# Editing a minibinder against a hemerythrin family protein

Our target is a hemerythrin family protein from Desulfuromonadia, or possibly one domain of it.

Target sequence: MALISWSDSLSVKVKQFDDQHKKLVDMVNQLFDAMKAGKGNQVMGDILKSLIQYTQTHFAAEERIMKQYGYPDFEAHKKEHNALVMQVLDLQKQFQEGKAVLTQNVMTFLRDWLSKHIQGDDKKYGVYLNGKGVS

Starting binder sequence: QSFFDLVEEFTNVAQEPPKNSERRARRLTRLLEELYKKIQEEEKKGESSEEAREKGAALIIIIIIAAII

Folding the sequences together gives this model.
Amino acid sequence: MALISWSDSLSVKVKQFDDQHKKLVDMVNQLFDAMKAGKGNQVMGDILKSLIQYTQTHFAAEERIMKQYGYPDFEAHKKEHNALVMQVLDLQKQFQEGKAVLTQNVMTFLRDWLSKHIQGDDKKYGVYLNGKGVS
Amino acid sequence: QSFFDLVEEFTNVAQEPPKNSERRARRLTRLLEELYKKIQEEEKKGESSEEAREKGAALIIIIIIAAII
């Protein structure tokens, strides 16, 4: 059974971003499966590199569309994207070095992010873009 | 409770339709704290480089799931 199964509940109602999210889900499932199978550093490192590169590409696409259509919370989203990428790149470096020093910074970031995003602000940018005719 | 079981439970809770967003957030926060505690316990035991790499990859998974959901 896959770690994440795509369902319509995950949709942001913008086809481009749903397609990109599906690809991220596929890459996340591949990484988790490789972890559980004990595939080794090169296999996991290759999947991880692809996943991180695609995450950055996806964030850039979201930021471009948000800016193009004047999304009011664009700057806040860009800051969150940058902070997330910084955390992920640091963890990738630790992965390459054979270390996993879990810093309080990573935990604080995740705790703050969960508090903000799960409590009510999910998918607001999709609703905004739909009002601008993007779907 | 294994480390992989905690990652799976986190992901399952994150995918639930938000019937009560505050309750979901509390459950995810609790699971995140359990993961942190388990990671620290394994670090104290002198884990291998391979075990450390798996934990790092799992944290990246959780961060990206949080960004998608």

Every structure and every effect on binding described here is computed, not measured.

## 1. Positions 32 and 64

We begin with two binder edits, L to I at position 32 and I to V at position 64. In helix 2, L32 rests on the target's M107, L110, R111 and L114. In helix 3, I64 meets the target's V28 and L51.

Predicted binding is about the same, so we keep the starting design. I32 retains only R111 and L114, while V64 adds L24. Both edits preserve hydrophobic character, which may be why the pair is tolerated.

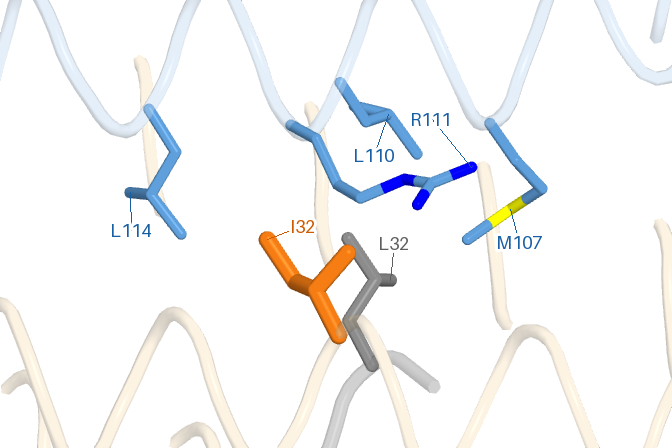
L to I at binder position 32, with the old side chain gray, the new one orange, and target M107, L110, R111 and L114 blue. Only one of the repeated predictions is pictured each time, with dashes for its possible hydrogen bonds; a bond that most other predictions lack is treated as absent in the text.

## 2. Positions 28 and 53

Next come L to R at position 28 and R to E at position 53. The binder's L28 lies against target L114 and I118. Its R53, in helix 3, touches N41, F95 and G98 and hydrogen-bonds to the F95 backbone.

This mutant is expected to be a weaker binder. R28 only grazes L114, and E53 trades the backbone bond for one to N41. Putting charge on a hydrophobic patch is a plausible cost, but either edit could be responsible.

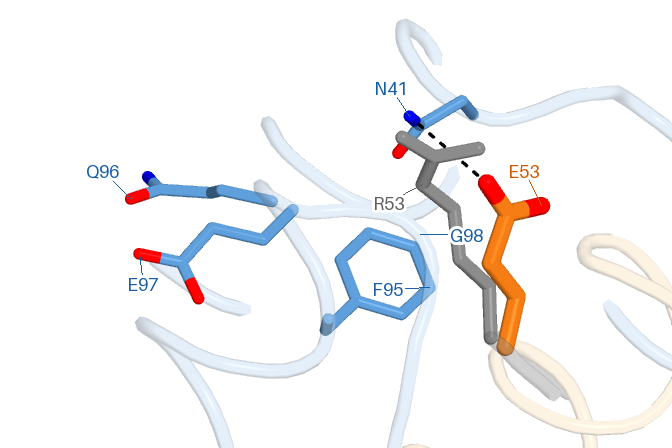
R to E at position 53, near target N41, F95 and G98.

## 3. Position 32

Now take L to E at position 32 alone, replacing the leucine that covers target M107, L110, R111 and L114.

Predicted binding is weaker. E32 keeps M107 and forms a salt bridge with R111, yet loses both target leucines. The charge pair apparently cannot repay the lost hydrophobic packing.

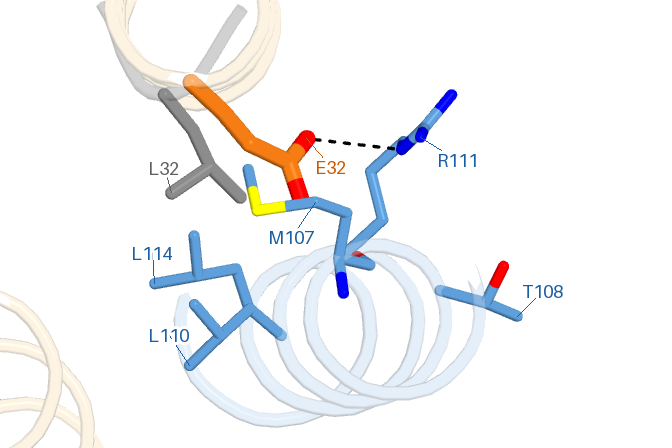
L to E at position 32, beside target M107, L110, R111 and L114.

## 4. Positions 10 and 60

Here we combine F to G at position 10 with I to L at position 60. F10, in helix 1, touches target L114, and I60, in helix 3, sits among target L48, V88 and L91.

The mutant is expected to be a far weaker binder, and its placement is too uncertain to read new contacts. Glycine removes a large side chain and tends to loosen helices, while leucine branches differently from isoleucine. Either could matter.

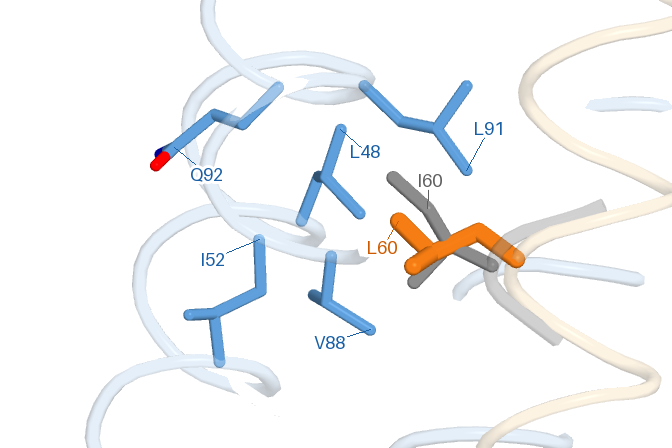
I to L at position 60, among target L48, V88 and L91.

## 5. Positions 36 and 69

Our next edits are Y to V at position 36 and I to N at position 69. Y36, in helix 2, leans on target M107, and the binder's last residue, I69, on target L10.

Binding is predicted to weaken. V36 still meets M107 and adds L102, whereas N69 merely brushes L10 and a few other target residues. Losing an aromatic ring or a hydrophobic tip could explain this.

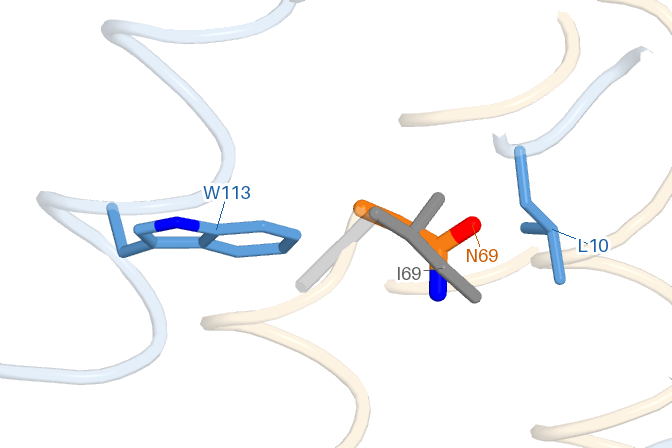
I to N at position 69, with target L10 and W113.

## 6. Position 54

Consider E to D at position 54, where the helix 3 glutamate scarcely reaches target M35.

Predicted binding hardly moves. D54 sits against M35, but one acid has replaced another, which probably offers that nonpolar side chain little.

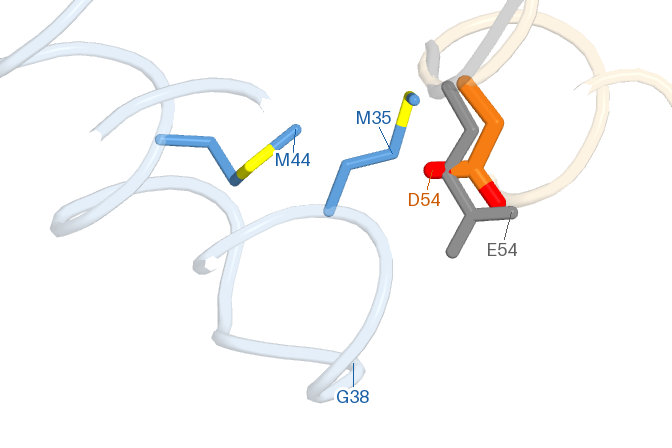
E to D at position 54, near target M35 and M44.

## 7. Position 21

In helix 2 we have S to F at position 21. The serine lightly touches target I118.

The mutant is expected to bind about as well as the starting design. F21 lies on target G120, perhaps too shallow a contact to reward a large ring.

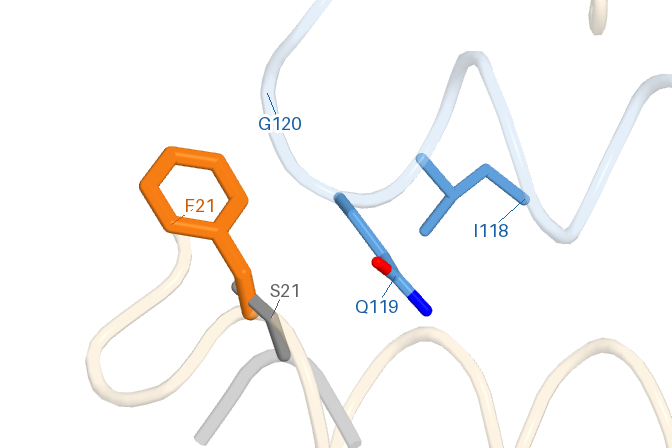
S to F at position 21, beside target I118, Q119 and G120.

## 8. Position 15

Now we try Q to W at position 15. This helix 1 glutamine hydrogen-bonds to the backbone of target L3 and S5 and rests against I4.

The result is weaker predicted binding. W15 reaches I4, L10 and V25 but makes neither hydrogen bond, and binder I65 and I69 lose contacts too. The exposed target backbone seems to prefer a polar partner to extra bulk.

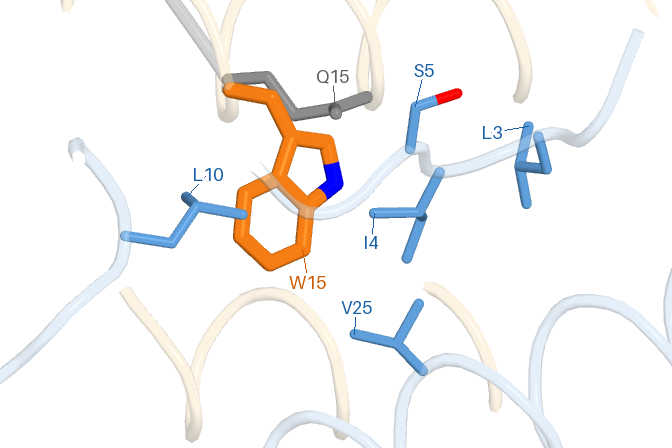
Q to W at position 15, with target L3, I4, S5, L10 and V25.

## 9. Position 11

A helical turn away comes T to A at position 11, where threonine touches target L3.

Predicted binding is stronger, and this mutant becomes the best design so far. A11 still touches L3. Elsewhere, binder I64 gains target T55 while I65 and I69 lose contacts, so the contacts give no clear explanation. Alanine's greater preference for helices may help.

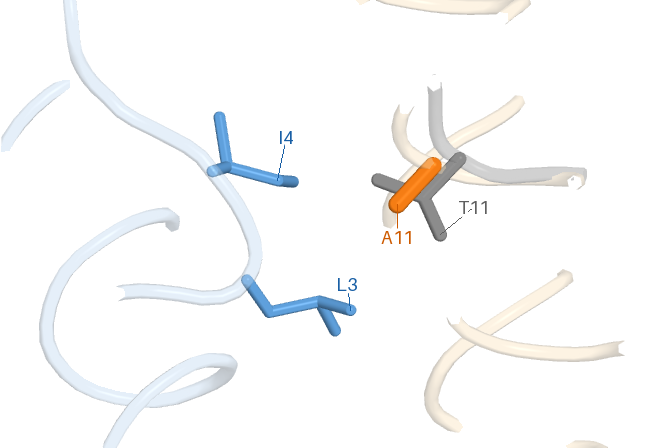
T to A at position 11, next to target L3 and I4.

## 10. Positions 15 and 28

With A11 in place, we pair Q to E at position 15 with L to Y at position 28. Q15 bonds to the target backbone at L3 and S5, and L28 touches target L114.

We expect a weaker binder than the best design so far. E15 keeps S5 and adds a backbone bond to S9, but loses L3, perhaps because a carboxylate cannot donate hydrogen bonds. Y28 stays on L114, while binder E33 loses its salt bridge to target R111. We cannot separate the edits' effects.

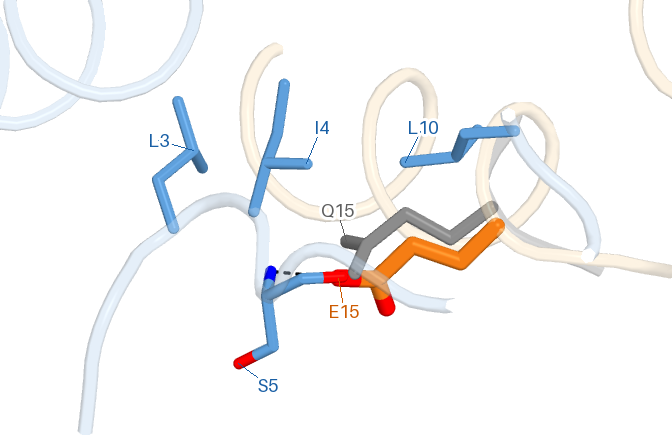
Q to E at position 15, with target L3, I4 and S5.

## 11. Position 22

Next is E to Y at position 22, in helix 2, where glutamate only skims target I118.

Predicted binding is essentially unchanged, so we keep the glutamate. Y22 does settle against I118, but as at position 21, a ring at this edge seems to add little.

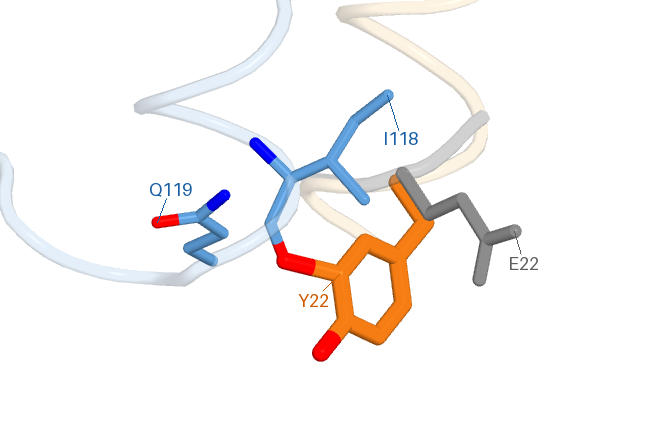
E to Y at position 22, beside target I118 and Q119.

## 12. Positions 53 and 60

This mutant carries R to K at position 53 and I to F at position 60. R53 bonds to the backbone of target F95, and I60 nestles among target L48, V88 and L91.

It is expected to be a weaker binder. K53 bonds to N41 instead, and F60 exchanges L91 for I52, while binder I64 loses target T55. The ring may fit poorly, or the lost backbone bond may be the cost.

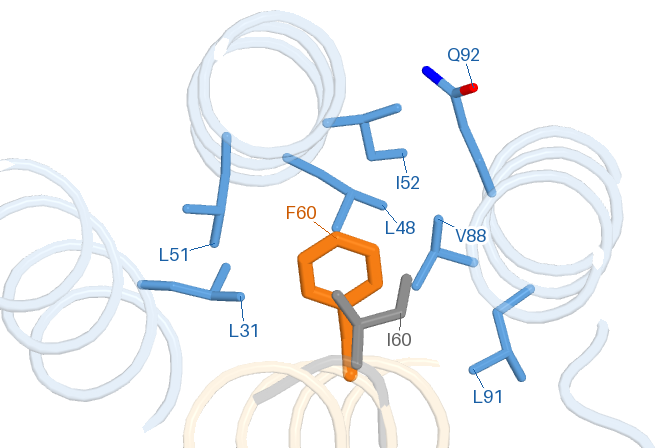
I to F at position 60, among target L48, I52, V88 and L91.

## 13. Positions 8 and 65

Take E to V at position 8 with I to L at position 65. E8, in helix 1, touches target L3 and F32 and forms a salt bridge with K36. I65, in helix 3, touches target I4.

Predicted binding weakens. V8 keeps only F32, L65 still meets I4, and binder I68 loses target L24. The missing salt bridge is a likely contributor, though it is not tested alone.

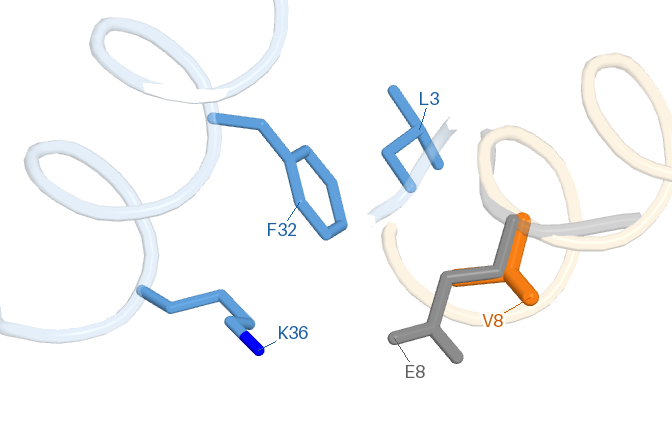
E to V at position 8, with target L3, F32 and K36.

## 14. Positions 54 and 56

Within helix 3 we make E to L at position 54 and G to A at position 56. E54 barely reaches target M35, and G56 has no consistent partner.

This mutant is expected to be a stronger binder and becomes the best design so far, retaining A11. L54 lies against target M35 and M44, and A56 meets F95. Leucine suits those nonpolar methionines, and alanine may steady the helix, but the credit belongs to the pair.

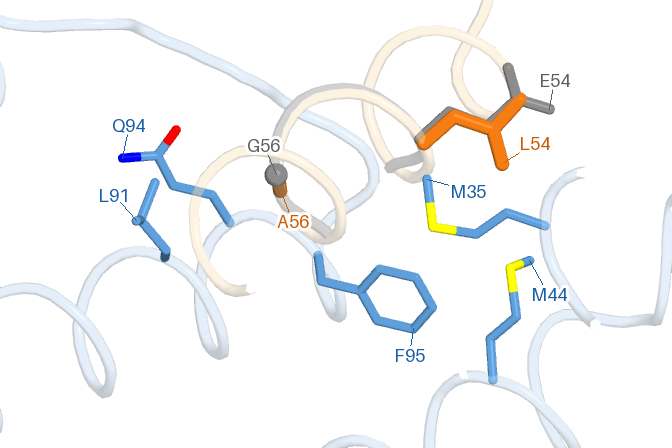
E to L at position 54 and G to A at position 56, with target M35, M44 and F95.

## 15. Position 58

On that design we try A to F at position 58, where the helix 3 alanine just grazes target M35.

Predicted binding stays about level, and we keep alanine. F58 rests on M35, but binder Y36 and I39 lose target L102, so gains and losses may cancel.

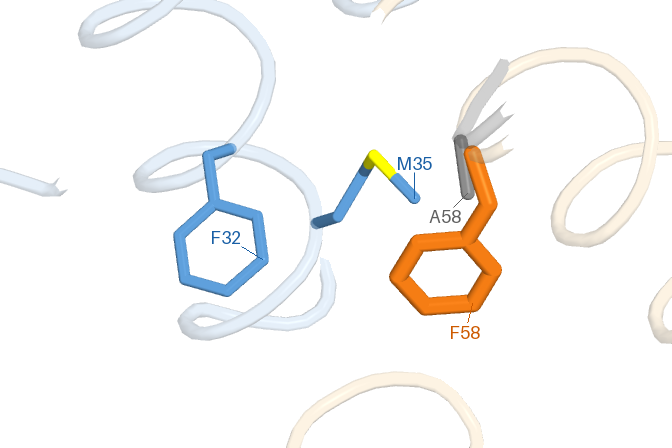
A to F at position 58, near target F32 and M35.

## 16. Positions 32 and 62

Here the edits are L to E at position 32 and I to L at position 62. L32 now touches target M107 and L110, and I62, in helix 3, shares L110.

Predicted binding is far weaker. E32 keeps both partners and adds R111, without a salt bridge. L62 stays on L110, but binder I63 loses it. Glutamate was already unfavorable alone and probably contributes again, though the share due to L62 is unknown.

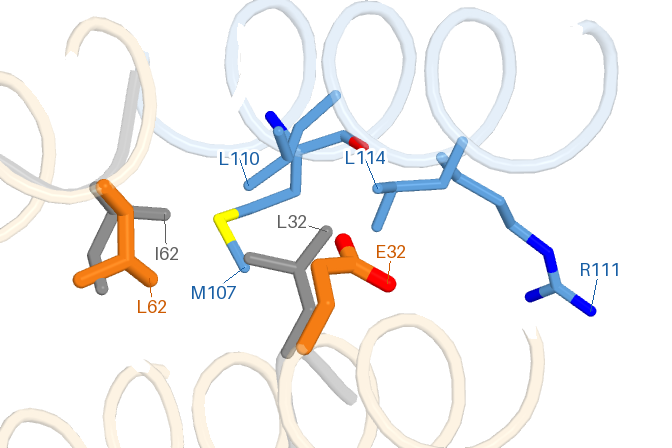
L to E at position 32 and I to L at position 62, with target M107, L110, R111 and L114.

## What this target wants

The best design overall is mutant 14, carrying A11, L54 and A56. It is expected to be a far stronger binder than the start, and its interface is modelled with confidence.

Final binder sequence: QSFFDLVEEFANVAQEPPKNSERRARRLTRLLEELYKKIQEEEKKGESSEEARLKAAALIIIIIIAAII

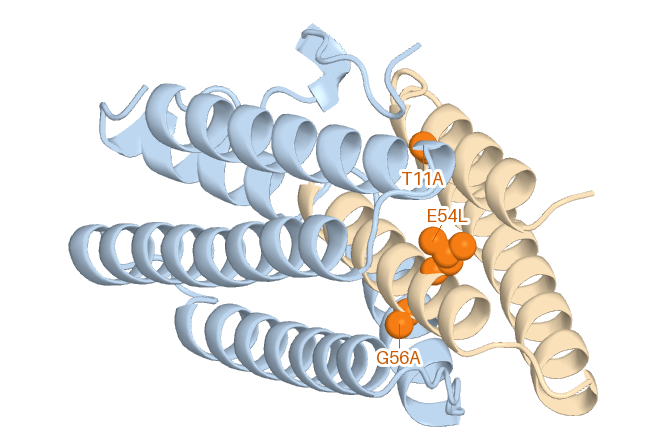
The final complex, with the target pale blue, the binder pale orange, and side chains that differ from the start as orange spheres.

The predictions favor a largely hydrophobic interface built around binder helix 3, whose L59 and isoleucines 60 to 65 cover target residues including V28, L48, V88, L91 and L110. They favor an aliphatic residue at binder position 32, alanine at 11, and leucine at 54 together with alanine at 56.

They also favor keeping the binder's polar anchors: Q15 on the target's L3 and S5 backbone, R53 on the F95 backbone, and E8 opposite K36. The evidence for R53 and E8 comes only from paired edits, as does that for keeping F10, L28, Y36 and I60.

The predictions argue against glutamate at position 32 and tryptophan at 15, and offer no clear reward for aromatic rings at 21, 22 or 58.